Biochemist: The target is an anti-sigma factor antagonist from Saprospira: MTFQLEQQDEICILELDDLWNPEENQSIIQEVERLIAQGQRLFLIDLGQMQFMNSSGLAFLISILTRARSAGGELALCRISPKIEQLLLMTRLRSTFEVADSREEALNILQALTKN

The starting binder is an antibody Fv: VH: DVQLQESGPSLVKPSQTLSLTCSVTGDSVSSNGWSWIRKFPGNRLEYMGYVNFSGSVYYNPSLKSRISITRDTSKNQYYLDLNSVTTEDTATYYCANMGGEYWGQGTLVTVSA VL: DIVLTQSPATLSVTPGNSVSLSCRASQSVYFILHWYQQKSHESPRLLIKFADERLSGIPSRFSGSGSGTDFTLSINSVETEDFGMYFCQQVLMRPRTFGGGTKLEIK

Backbone model:
Amino acid sequence: MTFQLEQQDEICILELDDLWNPEENQSIIQEVERLIAQGQRLFLIDLGQMQFMNSSGLAFLISILTRARSAGGELALCRISPKIEQLLLMTRLRSTFEVADSREEALNILQALTKN
Amino acid sequence: DVQLQESGPSLVKPSQTLSLTCSVTGDSVSSNGWSWIRKFPGNRLEYMGYVNFSGSVYYNPSLKSRISITRDTSKNQYYLDLNSVTTEDTATYYCANMGGEYWGQGTLVTVSA
Amino acid sequence: DIVLTQSPATLSVTPGNSVSLSCRASQSVYFILHWYQQKSHESPRLLIKFADERLSGIPSRFSGSGSGTDFTLSINSVETEDFGMYFCQQVLMRPRTFGGGTKLEIK
């Protein structure tokens, strides 16, 4: 078990945890590509169960972000730890991602895109 | 197969608004994200902005006060308005999808008194 | 804005020879870099996405490599149809930016 997928209000939610295996990144990316081909545009990654992230994890977030945006959609992150926040700041990516403190706030950010 | 076609005036006077249309066939304008890109004399490309699948827009900060991108889902078209043009806005204007796979043929717009 | 610096500005080559075109970013764009070809009087044509993923229908003589700040487009055994402009584009950070281009011309 490496991640949880769910749908809420046309938003695909990916929940990652510390048991997440980086070797599964490619299979998750392929599933995201399949969902985009079927019309999915909005993605949320919930990191509330993850305390630390390495460069492989960061590359994974970037992979999802750029695929969603290239289809005209968007990715938001929520519930990032202080260590993940620091990683995003040190790599100059903090402003590149939409980041929220809670899942509900992240859903509101993404839902606002559908109302425009 | 997705096809894009720019249309609009080839000559615009300084201080006027440049208005272009991109007609999309083979895809719904509400199913993708769509961009405006321009190529200046001397081969410099500039990404102007986009409209996403839901109609939300992003504008290059260099153009933010002058640019507007809109769409009409019933006509399957999206539009560029660039206000208060100068001769420095002379360029070939392209519409494209955000993935970069599909581009219009481009339309040269000259800004001249 | 992320500046992409392409070199050389002009590259003269005899058909049949191989070339490499360089794109350098002012800060890391990871692997989120695309390569386009633009021939005279044509629209840009996407060749390579995400640094090394060749699009369907693009000849295998085209390949991309690199990550971070340094990227290369390689053309093995240049054909006469390959002459034209080549642009890199980063799509990670807003605004999306293009390089200044490399003109590939016959020697």
């Amino acid at each position: 078990m490496t991640f949880q997928l769910e749908q809420q209000d046309e938003i695909c939610i990916l929940e990652l945890d510390d048991l997440w295996n980086p070797e599964e990144n490619q299979s998750i990316i392929q599933e995201v590509e399949r969902l985009i081909a079927q019309g999915q545009r909005l993605f949320l990654i919930d990191l509330g169960q993850m305390q630390f992230m390495n460069s492989s994890g960061l590359a994974f977030l970037i992979s999802i972000l750029t695929r969603a945006r290239s289809a005209g959609g968007e990715l938001a992150l929520c519930r990032i730890s202080p260590k993940i926040e620091q990683l995003l700041l040190m790599t100059r990516l903090r402003s590149t991602f939409e980041v929220a403190d809670s899942r509900e706030e992240a859903l509101n950010i993404l839902q606002a895109l559908t109302k425009n | 197969d997705v096809q894009l076609q720019e249309s609009g005036p080839s000559l615009v006077k300084p201080s006027q608004t440049l208005s272009l249309t991109c007609s999309v066939t083979g895809d719904s304008v509400s199913s993708n994200g769509w961009s405006w890109i321009r190529k200046f004399p001397g081969n410099r490309l500039e990404y102007m902005g986009y409209v996403n699948f839901s109609g939300s827009v992003y504008y290059n900060p260099s153009l933010k006060s002058r640019i507007s991108i809109t769409r009409d889902t019933s006509k399957n078209q999206y539009y560029l308005d660039l206000n208060s043009v100068t001769t420095e806005d002379t360029a070939t204007y392209y519409c494209a999808n955000m993935g970069g796979e599909y581009w219009g043929q481009g339309t040269l717009v000259t800004v001249s008194a | 804005d992320i500046v992409l610096t392409q070199s050389p500005a002009t590259l003269s080559v005899t058909p049949g020879n191989s070339v490499s075109l360089s794109c350098r970013a002012s800060q890391s764009v990871y692997f989120i870099l695309h390569w386009y070809q633009q021939k005279s009087h044509e629209s840009p044509r996407l060749l390579i996405k995400f640094a090394d993923e060749r699009l369907s229908g693009i000849p295998s003589r085209f390949s991309g490599s690199g990550s971070g700040t340094d990227f290369t487009l390689s053309i093995n055994s240049v054909e006469t149809e390959d002459f034209g402009m080549y642009f890199c584009q980063q799509v990670l950070m807003r605004p999306r930016t293009f390089g200044g281009g490399t003109k590939l011309e016959i020697k």

Where do they meet?

Structural biologist: On a largely helical patch of the target. The light chain covers hydrophobic target residues Leu58, Ile62 and Leu93, along with Thr66 and Arg67. The heavy chain meets target Ser70 and Ala71 at the end of a helix, the following loop at Gly72 and Gly73, and nearby Arg41 and Leu113. Numbering is sequential along each chain, and I call binder residues heavy or light. All structures and binding effects here are computed rather than measured, so they may be mistaken.

Biochemist: Does the light L92Y variant lose affinity for the target?

Structural biologist: Yes, a large loss is predicted. Light Leu92, in CDR-L3, rests against target Ile62 and Leu93. With tyrosine, no reliable binding arrangement emerges. This hydrophobic spot may suit leucine's shape better than a longer ring with a polar tip.

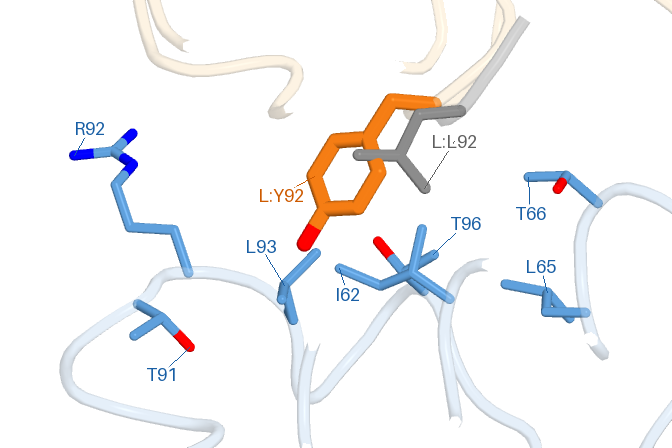
Light L92Y is overlaid on the earlier pose near target Ile62 and Leu93, with the old side chain gray, the new one orange and target residues blue. The close-ups each come from a single predicted structure, whose polar contacts are dashed; the text counts only contacts that most of the models share.

Biochemist: Characterise the binding outcome of heavy G33N+G99S.

Structural biologist: Severely impaired binding is predicted. Heavy Gly33 in CDR-H1 grazes target Ala71 and Gly72, while heavy Gly99 in CDR-H3 shares a backbone hydrogen bond with target Ser70. The variant cannot be placed with confidence. Added side chains may crowd this close approach, but I cannot blame either mutation alone.

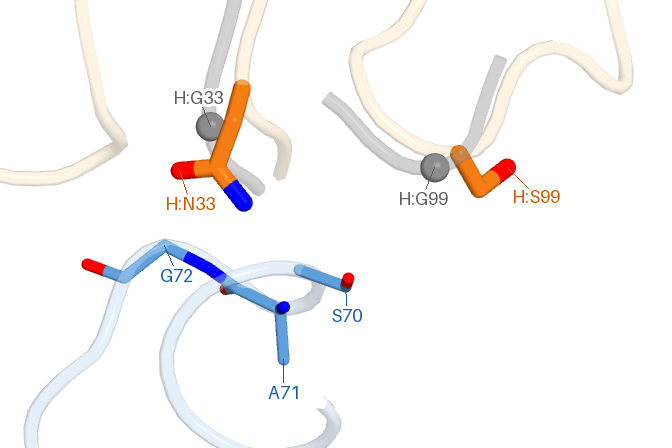
Heavy G33N+G99S is shown beside target Ser70, Ala71 and Gly72.

Biochemist: Rate light I32L as positive, negative, or null for affinity.

Structural biologist: Strongly negative, by prediction. Light Ile32 in CDR-L1 lies against target Ile62 and Thr66, and leucine leaves the complex poorly defined. The two are similar in size and hydrophobicity, so the different branching is probably what fits badly against the helix.

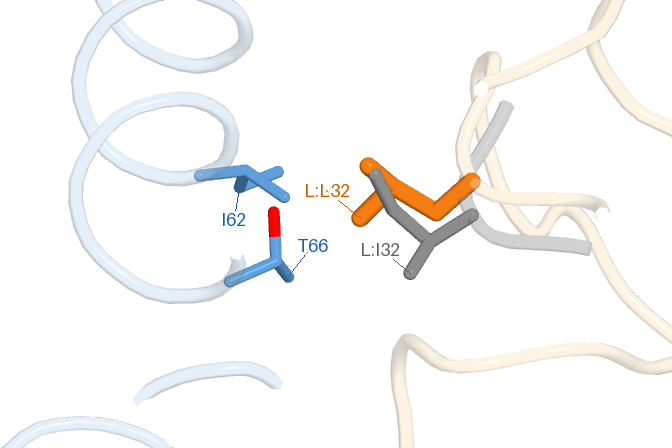
Light I32L appears with target Ile62 and Thr66.

Biochemist: Is heavy N32Q likely to strengthen binding?

Structural biologist: No, it is expected to weaken it greatly. Heavy Asn32 in CDR-H1 brushes target Ser70, Ala71 and Gly72. Glutamine, one methylene longer, brushes target Arg41, Ala71 and Gly72. That small shift doesn't explain so large a drop.

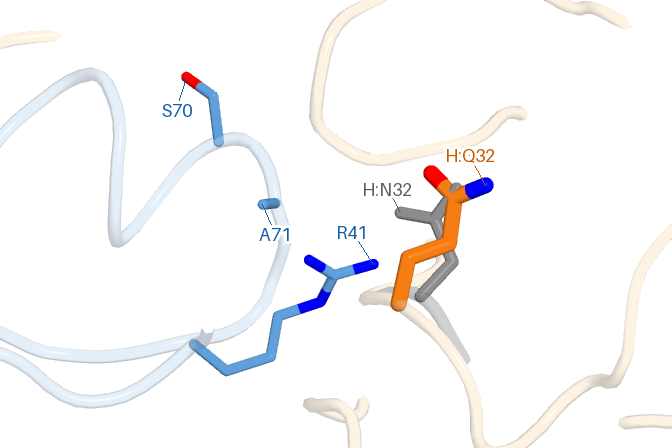
Heavy N32Q is drawn near target Arg41, Ser70 and Ala71.

Biochemist: Is the heavy N52A variant predicted to bind the target more strongly?

Structural biologist: Yes, it appears to, and it replaces the starting design as the baseline. Heavy Asn52 in CDR-H2 presses on target Gly72, which alanine only just reaches. Elsewhere, light Phe50 gains packing against target Thr66, while light Arg94 loses its salt bridge to target Glu74. Less bulk beside the loop may let the antibody settle more comfortably.

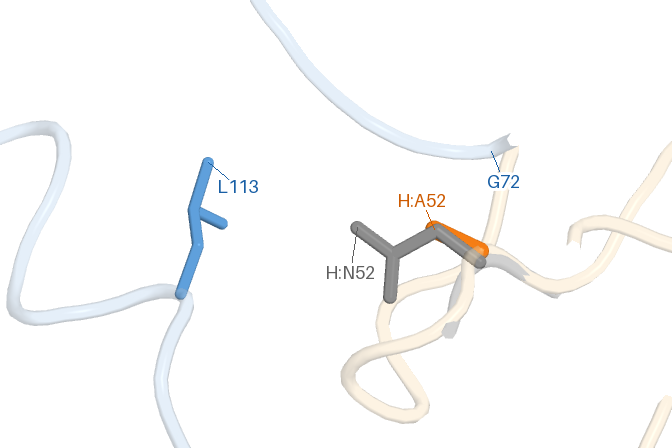
Heavy N52A is shown with target Gly72 and Leu113.

Biochemist: Would heavy S54A help or hurt the interaction with the target?

Structural biologist: Neither, really: predicted binding is about the same, so the baseline keeps serine. Heavy Ser54 in CDR-H2 sits against target Leu113, whereas the alanine makes a backbone hydrogen bond to target Asn116. One modest contact may offset the other.

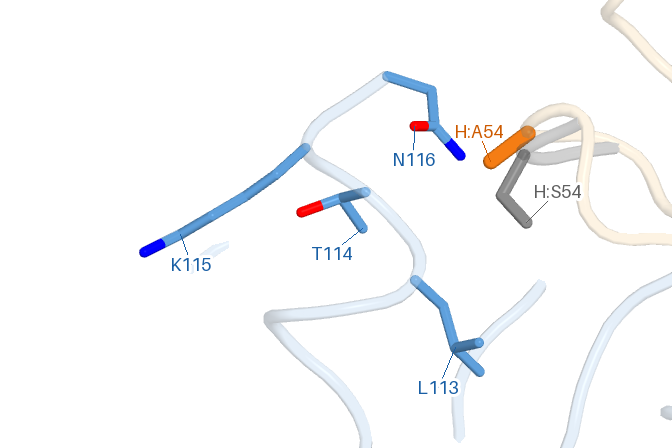
Heavy S54A appears beside target Leu113 through Asn116.

Biochemist: Does the design with heavy S56D + light F50V lose affinity?

Structural biologist: Yes, predicted affinity falls sharply. Heavy Ser56 in CDR-H2 only skims target Leu113, but light Phe50 in CDR-L2 covers target Thr66 and Arg67. The variant has no dependable pose. Losing the broad aromatic surface could be responsible, as could the added negative charge.

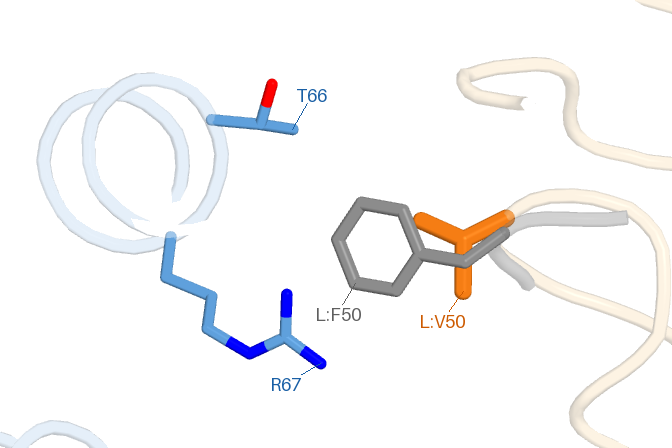
Light F50V is shown against target Thr66 and Arg67.

Biochemist: How would you characterise the outcome of heavy N32D?

Structural biologist: Greatly impaired binding, as modelled. Heavy Asn32 has only glancing contacts with target Ser70 through Gly72, yet aspartate leaves no convincing complex. Since glutamine also fares badly, both the length and the neutrality of asparagine may matter, perhaps for the shape of CDR-H1.

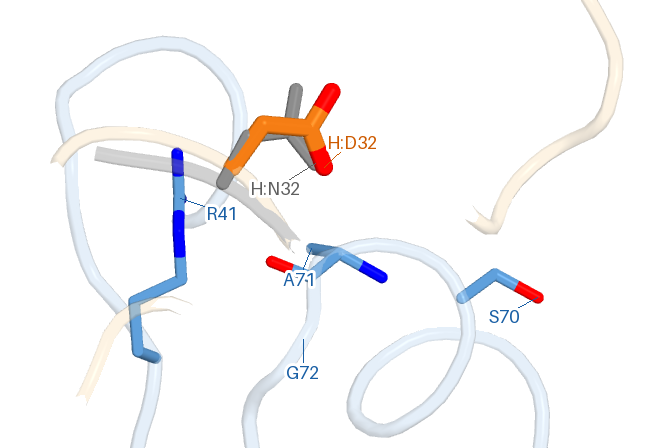
Heavy N32D is overlaid on the earlier pose near target Arg41, Ser70, Ala71 and Gly72.

Biochemist: Is heavy S54L + light R94G positive, negative, or null for affinity?

Structural biologist: Negative, with a large predicted loss. In the baseline, heavy Ser54 contacts target Leu113, and light Arg94 in CDR-L3 sits near the similarly charged target Arg69. Removing that repulsion sounds useful, but the variant's placement is uncertain. Glycine may loosen the loop, or leucine may be too large where serine and alanine fit.

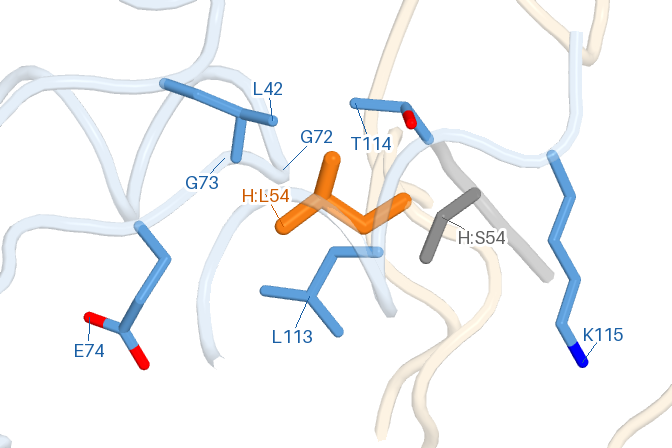
Heavy S54L is overlaid on the earlier pose near target Leu42, Gly73 and Leu113.

Biochemist: Is heavy G33E + light Y30S likely to strengthen binding?

Structural biologist: No, much weaker binding is expected. In the baseline, heavy Gly33 hydrogen-bonds to target Ala71, backbone to backbone, and light Tyr30 in CDR-L1 spans target Leu58, Ile62 and Leu93. No clear pose survives. Glutamate puts bulk and charge at a close approach, and serine removes a ring from a hydrophobic patch; either could be costly.

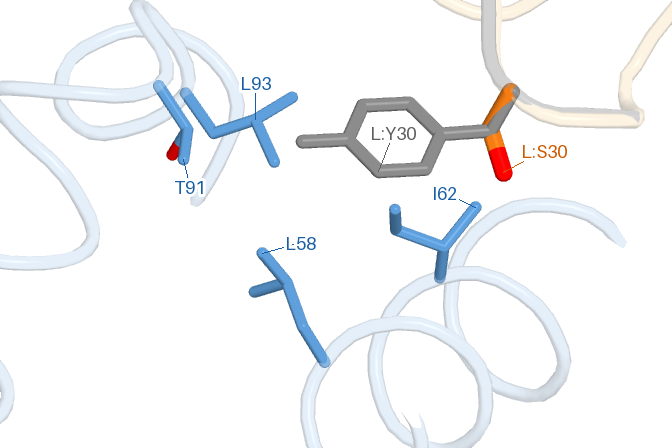
Light Y30S is overlaid on the earlier pose beside target Leu58, Ile62 and Leu93.

Biochemist: Is heavy G99A + light F31A predicted to bind more strongly?

Structural biologist: Yes, it is, and both mutations join the baseline. Heavy Ala99 keeps glycine's backbone bond to target Ser70. Light Phe31 in CDR-L1 lies on target Ala59 and Ser63, whereas alanine has no persistent contact. Light Arg96 gains a hydrogen bond to target Ser70, while packing is lost between light Tyr30 and target Leu58, and between light Phe50 and target Thr66. The antibody may reseat around the helix end, though neither mutation can take the credit alone.

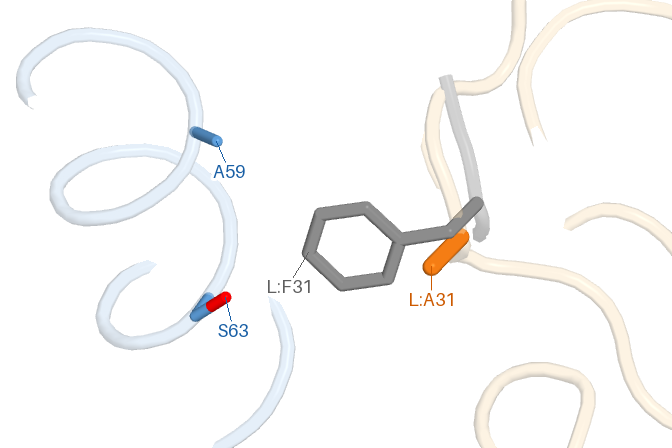
Light F31A is shown with target Ala59 and Ser63.

Biochemist: Would heavy M98I help or hurt?

Structural biologist: Hurt, and badly, in the prediction. Both side chains at this CDR-H3 position pack against target Ser70, and heavy Ala99 now does too. However, the hydrogen bonds from heavy Gly33 to target Ala71 and from light Arg96 to target Ser70 disappear. Isoleucine branches close to the backbone and may disturb an alignment that flexible methionine allows.

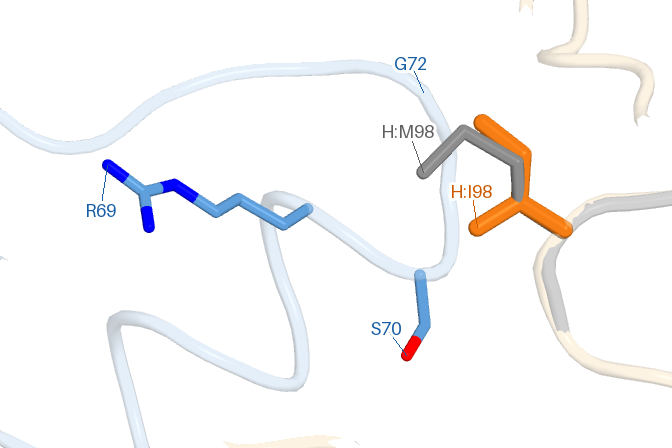
Heavy M98I appears near target Arg69, Ser70 and Gly72.

Biochemist: Does the light I32A variant lose affinity?

Structural biologist: No, it gains predicted affinity and becomes the baseline. Light Ile32 contacts target Ile62 and Thr66; alanine keeps only the latter, and light Phe50 regains its packing on that same threonine. Given leucine's poor showing, I infer that space is limited here and a small residue lets its neighbours fit better.

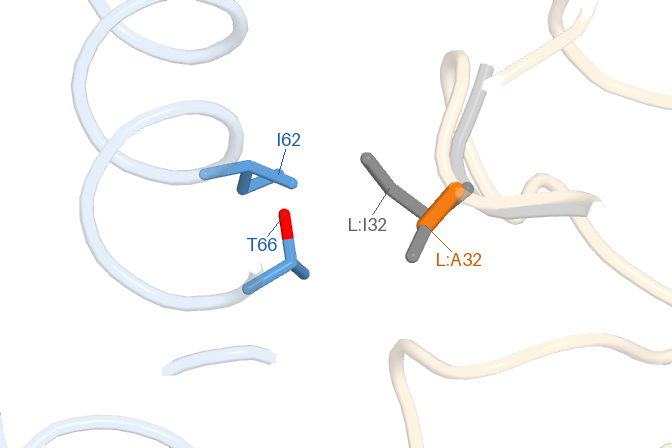
Light I32A is drawn beside target Ile62 and Thr66.

Biochemist: Characterise the binding outcome of heavy G33F.

Structural biologist: Predicted binding is far poorer. Heavy Gly33 makes its backbone bond with target Ala71, while the phenylalanine design finds no trustworthy pose. This mutation comes alone, and it agrees with the paired designs carrying asparagine or glutamate here: there seems to be little room for a side chain.

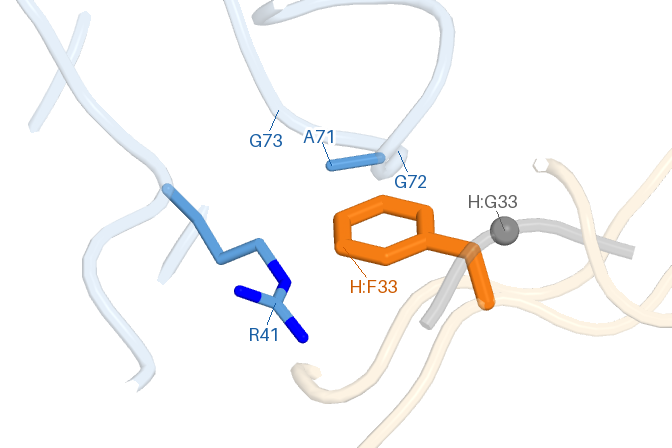
Heavy G33F is shown with target Arg41, Ala71, Gly72 and Gly73.

Biochemist: Rate light V91Y+L92I as positive, negative, or null.

Structural biologist: Very negative for computed affinity. In CDR-L3, light Val91 just reaches target Thr66, and light Leu92 nestles against target Ile62 and Leu93. The variant's position is unresolved. Tyrosine could crowd the helix, or isoleucine could fit the hydrophobic patch less well.

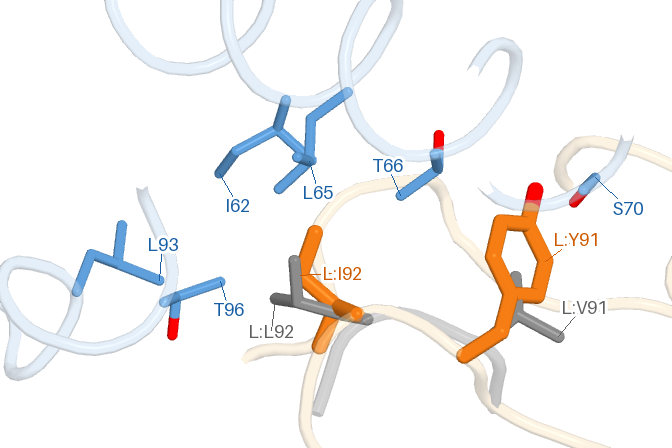
Light V91Y+L92I is overlaid on the earlier pose near target Ile62, Thr66 and Leu93.

Biochemist: Is heavy A52H + light L92S likely to strengthen binding?

Structural biologist: No, it is predicted to weaken it severely. Heavy Ala52 grazes target Gly72, and light Leu92 supplies hydrophobic contact with target Ile62 and Leu93. With both changed, there is no credible complex. Histidine restores bulk where trimming helps, and serine strips away nonpolar surface, so both are suspects.

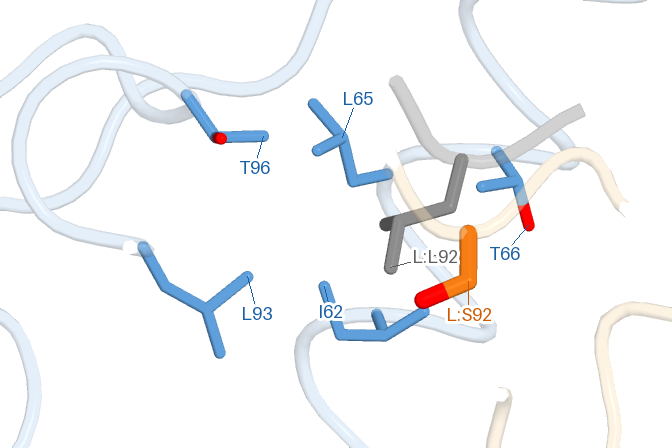
Light L92S appears with target Ile62, Leu65 and Leu93.

Biochemist: Is the heavy A52L variant predicted to bind more strongly?

Structural biologist: No, it is predicted to bind more weakly, so alanine stays. Leucine makes fuller contact with target Gly72, and hydrogen bonds form from heavy Ser54 to the target Leu113 backbone and from heavy Ser56 to target Asn116. But heavy Gly33 loses its backbone bond to target Ala71. Like asparagine, leucine may hold the loops slightly apart, at a cost the extra contacts don't repay.

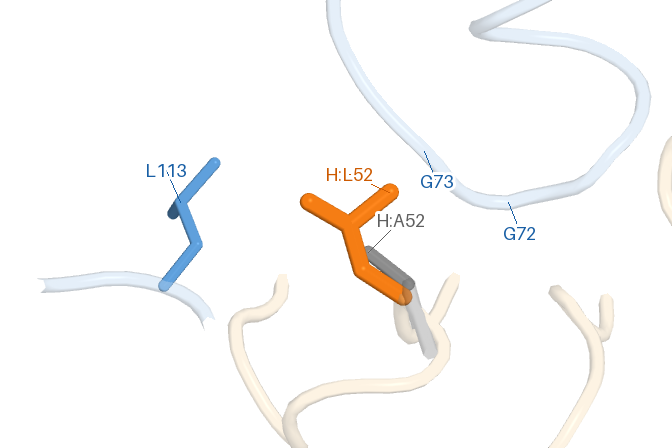
Heavy A52L is shown near target Gly72, Gly73 and Leu113.

Biochemist: Which design comes out best overall?

Structural biologist: The one carrying heavy N52A+G99A and light F31A+I32A: VH: DVQLQESGPSLVKPSQTLSLTCSVTGDSVSSNGWSWIRKFPGNRLEYMGYVAFSGSVYYNPSLKSRISITRDTSKNQYYLDLNSVTTEDTATYYCANMAGEYWGQGTLVTVSA VL: DIVLTQSPATLSVTPGNSVSLSCRASQSVYAALHWYQQKSHESPRLLIKFADERLSGIPSRFSGSGSGTDFTLSINSVETEDFGMYFCQQVLMRPRTFGGGTKLEIK

Its interface is confidently modelled, and its predicted binding is far better than the starting design's.

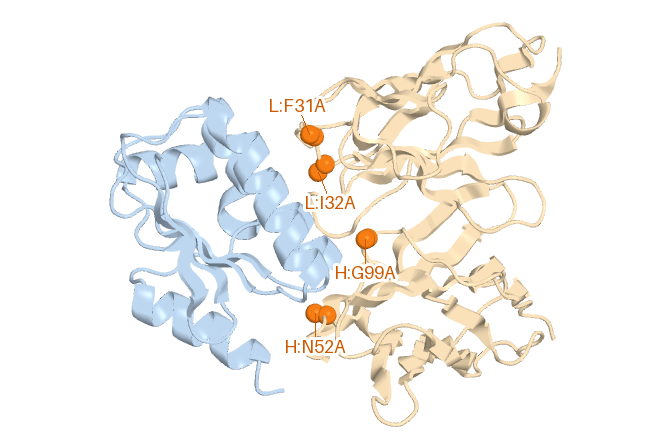
The whole final complex shows the target in pale blue and the binder in pale orange, with side chains that differ from the start as orange spheres.

Biochemist: So what does this target want from a binder?

Structural biologist: The predictions favor a close backbone approach to target Ser70, Ala71 and Gly72, which hydrogen-bond to heavy Ala99, Gly33 and Phe53 respectively. Around these, they prefer asparagine at heavy 32, alanine at heavy 52, serine or alanine at heavy 54 and methionine at heavy 98, with light Arg96 also bonding to target Ser70.

Along the helix, the favored design sets aromatic light Tyr30 and aliphatic light Leu92 against target Ile62 and Leu93. Light Phe50 covers target Thr66 and Arg67, and light Glu53 pairs with that arginine. Alanine is preferred at light 32; at light 31, its support comes only in combination with heavy G99A.

The predictions argue against bulk at heavy 33, heavy 52 and light 32, against replacing light Leu92 and, less directly, against removing the rings at light 30 and 50. They favor small residues where the chains come closest, even when a larger one would add contacts.